User: The target is a MarR family DNA-binding transcriptional regulator from Geodermatophilaceae, possibly just one domain of it: MVEERPIAWWVKRLDALLEEAVDAVVTGEGLTRRHWQLLHALAAGPADEAAVRAALPDAPGDADAVLTDLVARGWVGRPVADRAGLTPDGAAAHDRVARAVDRVRRHVADGLSRPEYERTILVLRRMVSNVERALGRE

The starting binder is a nanobody: EVQLVESGGGLVQPGGSLRLSCAASGYTFSIYAMGWYRQAPGKGREFVAAISSKDRTFYADSVKGRFTISRDNSKNTVYLQMNSLRAEDTAVYYCAAKDPGPFLLIYWGQGTQVTVSS

A model of the two together, with the target as the first chain:
Amino acid sequence: MVEERPIAWWVKRLDALLEEAVDAVVTGEGLTRRHWQLLHALAAGPADEAAVRAALPDAPGDADAVLTDLVARGWVGRPVADRAGLTPDGAAAHDRVARAVDRVRRHVADGLSRPEYERTILVLRRMVSNVERALGRE
Amino acid sequence: EVQLVESGGGLVQPGGSLRLSCAASGYTFSIYAMGWYRQAPGKGREFVAAISSKDRTFYADSVKGRFTISRDNSKNTVYLQMNSLRAEDTAVYYCAAKDPGPFLLIYWGQGTQVTVSS
Repeated sequence: MVEERPIAWWVKRLDALLEEAVDAVVTGEGLTRRHWQLLHALAAGPADEAAVRAALPDAPGDADAVLTDLVARGWVGRPVADRAGLTPDGAAAHDRVARAVDRVRRHVADGLSRPEYERTILVLRRMVSNVERALGRE
Repeated sequence: EVQLVESGGGLVQPGGSLRLSCAASGYTFSIYAMGWYRQAPGKGREFVAAISSKDRTFYADSVKGRFTISRDNSKNTVYLQMNSLRAEDTAVYYCAAKDPGPFLLIYWGQGTQVTVSS
């Protein structure tokens, strides 16, 4: 009998594939994940230095280099003193990437009924809660 | 699915204090980066403060030293302690939760009004 792969294998595989699929969209535009993170944060409005660093919480030291590159592309400017903001070209670039990323997200559910998808989410949430309890993090 | 409810806003005199709370439901709070943003009439939304899932904090220069962001994972709540309030702090304050996944989903609260006036 063929051994069924455990849940942890499937979770790890799906997580890796989702990261890879988003990275493929982002690299298709000549960008890195950090570029996408900063672009997406600036879509919410102009940002000072602290907000730019907060957009990259795992690597705030990369913020200056990423911002400089986005400025060089003509996608980021300073619509308000001391704040970075998207230019019209930057907003258009953000929209292109955002739509492509959203298509990836929607395709995850291909072939699933709405009840199946919702049940899967509830099951995953329960499993997360169970592990958190086991770690003493209720 | 993720719901964020702000509270603690109100009218306060210059130099006063307020503590904003944002209660989260429907998700594992501890893995989210949480933030506070504000929007004054006629202006765009601006960053105020953020706290990562690893408790690293970030503050806008305009509030640094006066505002403190904190989180209590046991209560699924993020707080913004606002001291030495000024008229320019008047705004609707919004709580935000950033999903850690690659899609960069952001969930927003409805906002709570803070008014600093004599």

Where do they meet?

Reply: The site includes the target's helical residues L18, V22, W36, H40, A54, V101 and R105, and loop residues such as P57, D58 and R83. The nanobody reaches it with its three CDR loops and some framework. All structures and binding outcomes here come from computation, not measurement. Numbering runs sequentially along each chain, without an antibody scheme.

User: The first candidate makes two binder substitutions, F58W and L104Y. F58 in CDR2 rests on target R53 and A54, while L104 in CDR3 touches target W36, Q37 and H40. What happens?

Reply: Predicted binding is about unchanged, so the starting sequence remains the working design. W58 adds target P57, and Y104 hydrogen-bonds to target R33 while keeping a backbone hydrogen bond to H40. Larger rings seem to fit, without clear benefit.

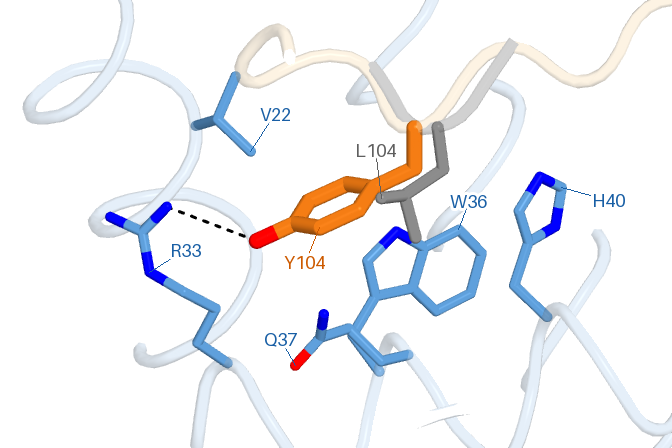
L104Y near target R33, W36, Q37 and H40, with the old side chain gray, the new one orange and target residues blue. Each close-up shows one of several predicted models, with close polar atoms joined by dashes; the text follows the consensus of the predictions, so the two can differ.

User: What about F103L with L104I? Their CDR3 phenylalanine sits against target L18, V22, V101, V104 and R105, and the leucine against W36, Q37 and H40.

Reply: The pair is expected to hurt. L103 reaches only target V101 and R105, I104 loses H40, and binder L105 leaves target R105. The loop probably fits less snugly, though either substitution could be responsible.

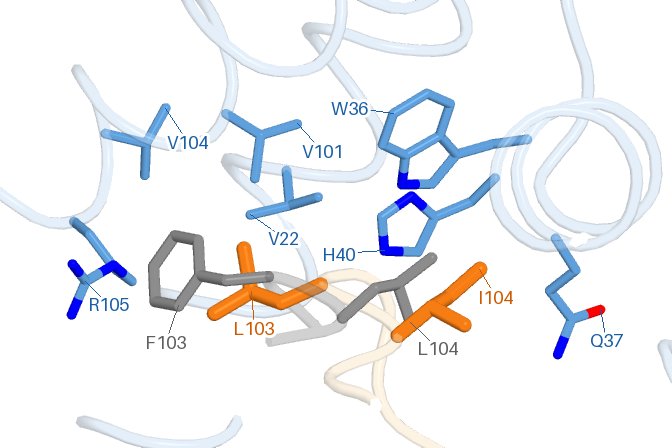
F103L and L104I with target V22, W36, H40, V101 and R105.

User: And F103R, in that same patch of target leucine and valines?

Reply: It is expected to be a much weaker binder, and no reliable pose emerges. A positive charge is probably unwelcome among greasy side chains and beside target R105.

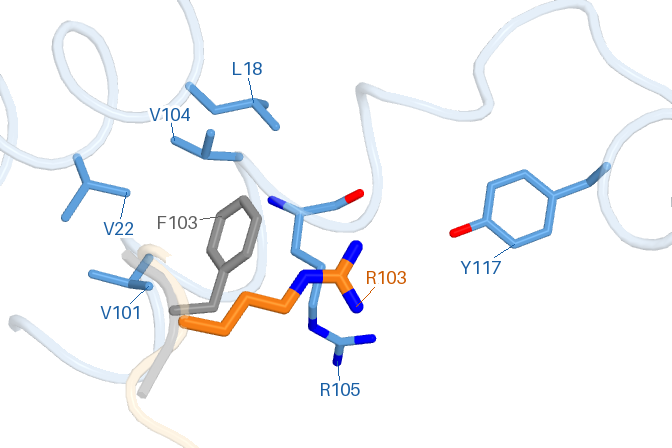
F103R overlaid on the earlier pose, with target L18, V22, V101, V104 and R105.

User: How does S52Y with P102H fare? S52 in CDR2 has no steady contact, and P102 in CDR3 lies against target L18, E19 and V22.

Reply: The calculation strongly disfavors it and cannot place the binder with confidence. Either bulkier residue might crowd the interface.

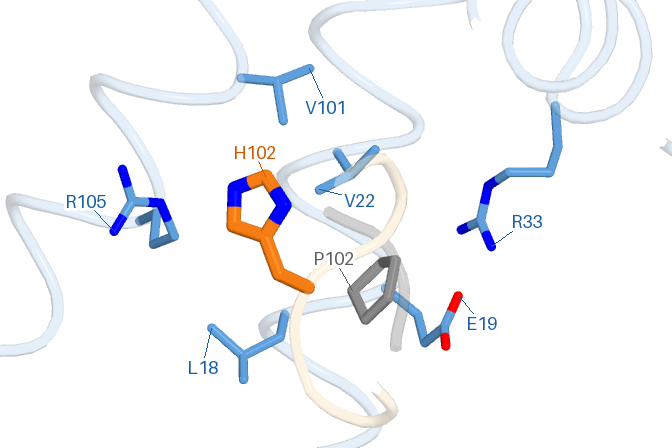
P102H overlaid on the earlier pose, with target L18, E19 and V22.

User: What does A33N do? That CDR1 alanine makes no consistent contact with the target.

Reply: This is a better predicted binder and becomes the working design. N33 reaches target P57, and binder F58 gains target P60, although binder T28 leaves target V128. The longer side chain may help seat the nanobody against the P57 loop.

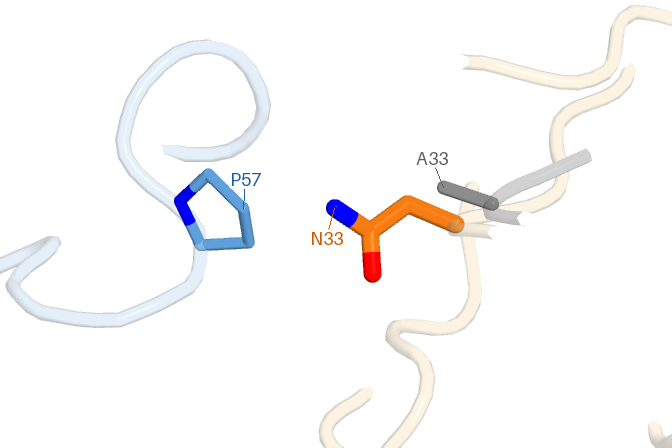
A33N beside target P57.

User: Binder F58 now lies across target R53, A54, P57 and P60. What about F58Q?

Reply: It is expected to be a weaker binder. Q58 holds only target A54, and binder R56 loses target P60. A flexible, polar side chain probably cannot cover this surface as a flat ring does.

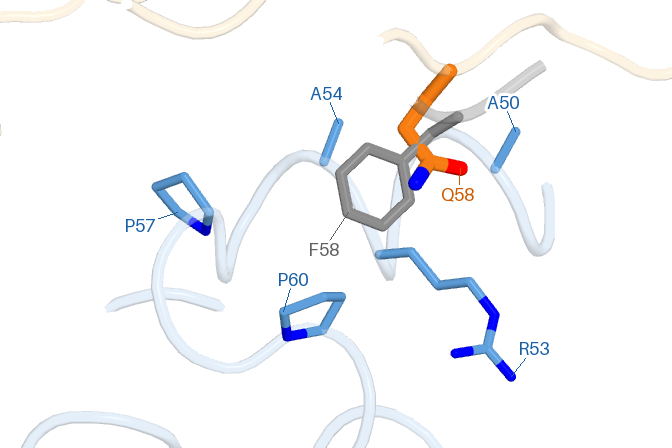
F58Q with target R53, A54, P57 and P60.

User: Suppose S52M comes with P102A. Binder S52 now grazes target P57, and P102 still meets L18, E19 and V22.

Reply: That combination is expected to hurt badly, leaving no trustworthy pose. Losing proline may loosen CDR3, or methionine may crowd the target loop. The two cannot be separated here.

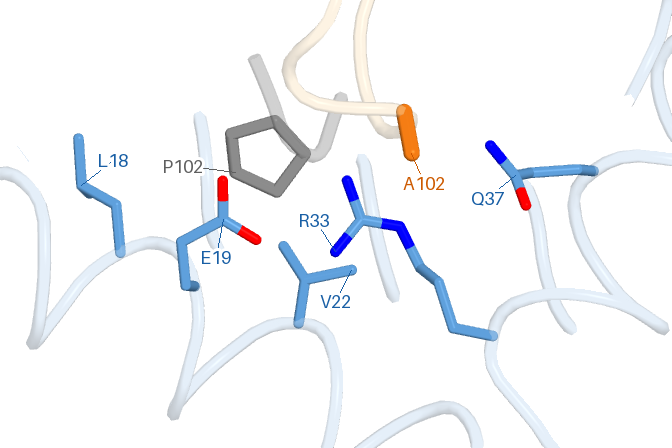
P102A overlaid on the earlier pose, with target L18, E19 and V22.

User: And F103L alone, replacing the ring that touches target L18, V22, V101, V104 and R105?

Reply: It is a poorer predicted binder. L103 retains only target R105. Leucine is hydrophobic too, so the ring's size and shape probably matter.

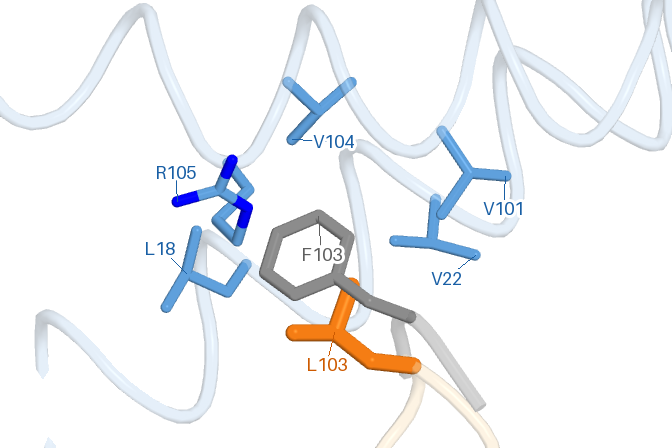
F103L with target L18, V22, V101, V104 and R105.

User: What of S53R in CDR2 with I106T in CDR3? Neither original residue touches the target steadily.

Reply: The calculation favors this candidate, and both substitutions join A33N in the working design. The binder's new R53 forms a salt bridge with target D58, while T106 has no steady contact. The charge pair is the likelier explanation, but neither substitution is tested alone.

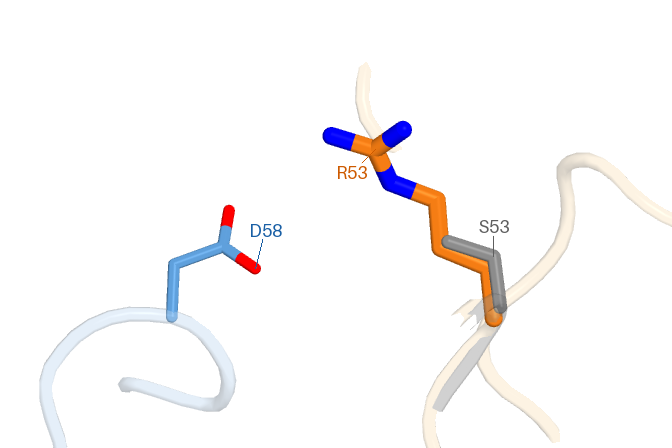
Binder S53R beside target D58.

User: How about F58N, where the ring covers target R53, A54, P57 and P60?

Reply: This is a far poorer predicted binder. N58 only brushes target A50, R53 and A54, and a backbone hydrogen bond that binder T28 makes to target E132 in the working design disappears. Asparagine seems too short and polar to stand in for the ring.

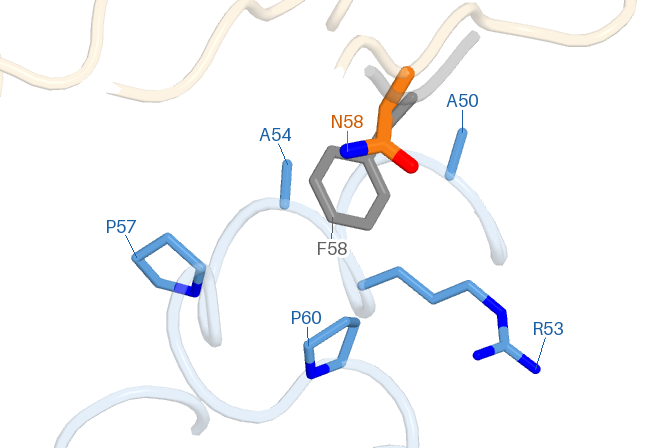
F58N with target A50, R53, A54, P57 and P60.

User: Consider R53I with F103Q. Binder R53 pairs with target D58, and F103 occupies the patch around target V22 and V101.

Reply: Together they are expected to hurt severely, and the binder's placement becomes uncertain. Isoleucine cannot form the salt bridge and glutamine is polar for that patch, so both may contribute.

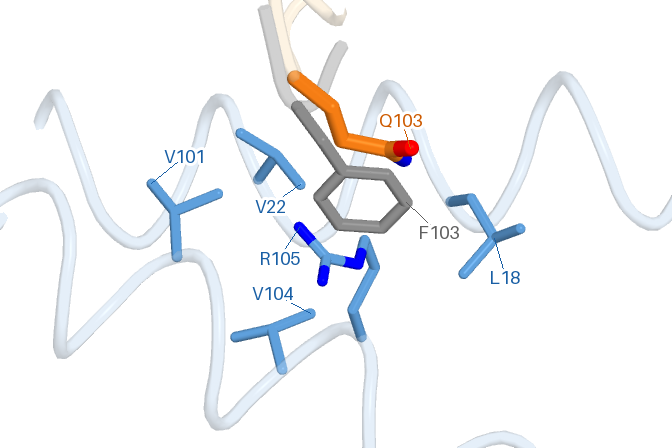
F103Q with target L18, V22, V101, V104 and R105.

User: Does F103L behave differently in the current working design, where the ring has the same neighbors?

Reply: Again it is expected to be a weaker binder. L103 touches only target R105, which suggests that the added salt bridge does not make the ring dispensable.

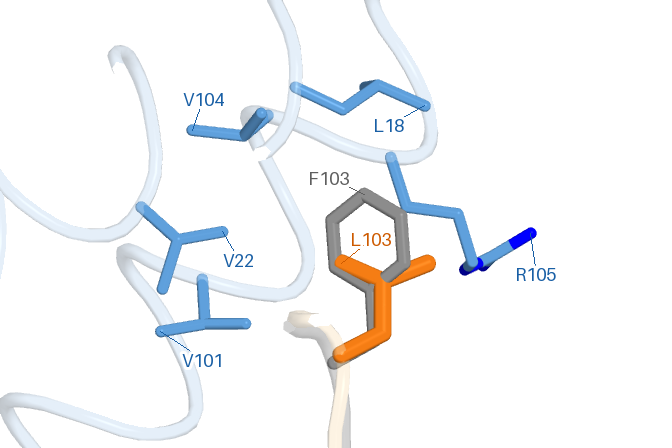
F103L among target L18, V22, V101, V104 and R105.

User: What about P102L by itself, next to target L18, E19 and V22?

Reply: It is disfavored by the calculation. Leucine touches the same residues, so the contacts do not explain the result. Proline's restricted backbone may help hold CDR3 in shape.

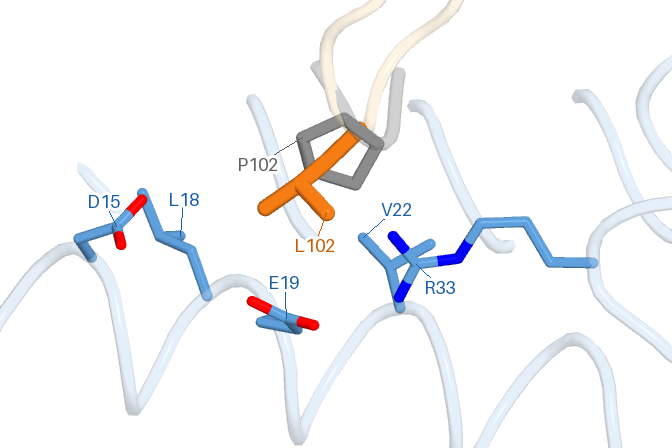
P102L with target L18, E19 and V22.

User: And R56L with F103Y? R56 in CDR2 hydrogen-bonds to the backbone of target P57 and leans on P60, while F103 sits in its hydrophobic patch.

Reply: The candidate is expected to be a much weaker binder, with no dependable pose. Leucine cannot supply that side-chain hydrogen bond, and tyrosine may bury a hydroxyl among nonpolar groups. Neither can be singled out.

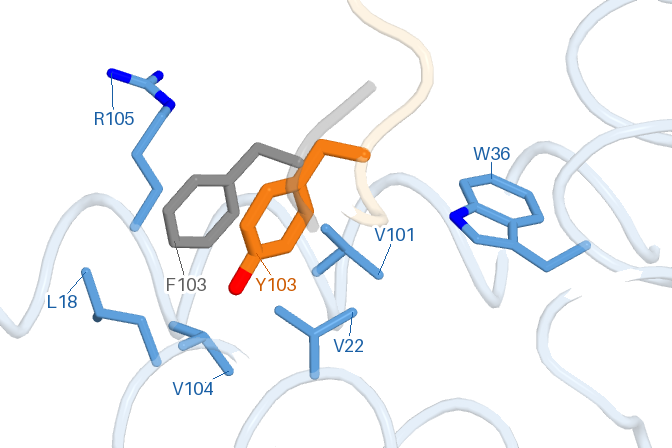
F103Y overlaid on the earlier pose, with target L18, V22, V101, V104 and R105.

User: What does Y27E do? This CDR1 tyrosine rests against target R125 and V128.

Reply: It is expected to make little difference, so the working design stays. E27 has no steady contact, and binder T28 loses its hydrogen bond to target E132. This edge of the interface apparently contributes little.

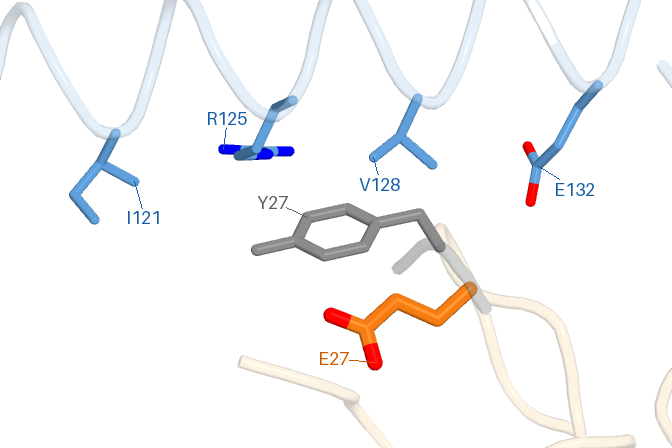
Y27E with target R125, V128 and E132.

User: And F58G, removing the side chain that spans target R53, A54, P57 and P60?

Reply: It is strongly disfavored by the calculation. G58 has no steady contact, binder R56 loses target P60, and binder T28 loses target E132. The ring probably supports the surrounding interface as well as making its own contacts.

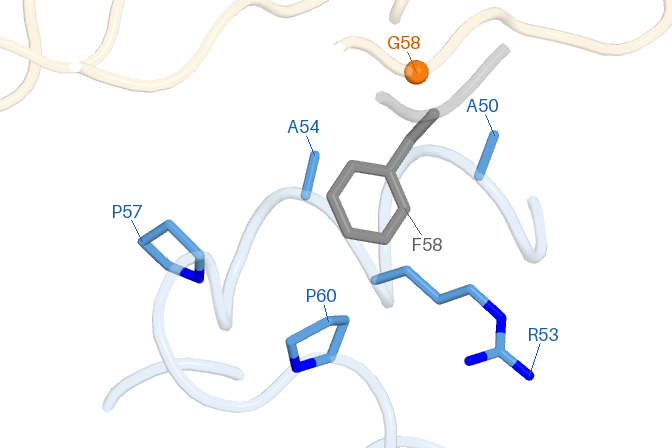
F58G with target R53, A54, P57 and P60.

User: Which design comes out best overall?

Reply: The one carrying A33N, S53R and I106T. It is a far better predicted binder than the start, with moderate confidence in the modelled interface. Its sequence is: EVQLVESGGGLVQPGGSLRLSCAASGYTFSIYNMGWYRQAPGKGREFVAAISRKDRTFYADSVKGRFTISRDNSKNTVYLQMNSLRAEDTAVYYCAAKDPGPFLLTYWGQGTQVTVSS

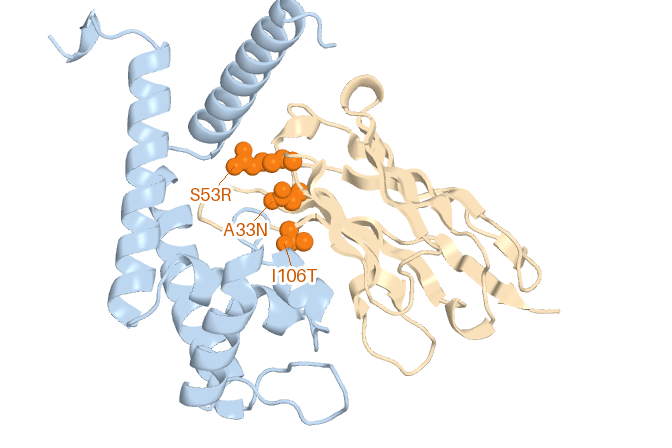
The whole final complex, with the target pale blue, the binder pale orange and side chains that differ from the start as orange spheres.

User: So what does this target want from a binder?

Reply: The predictions favor two aromatic anchors on the binder: F103 against target L18, V22, V101, V104 and R105, and F58 across target R53, A54, P57 and P60. They also prefer proline at binder position 102. Around the target's P57 loop, they favor binder N33 and a design whose R53 pairs with target D58, alongside R56 and its hydrogen bond to the target backbone.

Binder L104 lies against target W36, Q37 and H40. Tyrosine there and tryptophan at 58 appear tolerated together, and position 27 seems forgiving. In the framework, F47 covers target A50, A51 and A54, and E46 pairs with target R83, though neither is varied.

The predictions argue against leucine or arginine at 103, against glycine or polar amides at 58, and against replacing P102. Glutamine or tyrosine at 103 and bulkier residues at 52 also call for caution, though they appear only alongside other substitutions.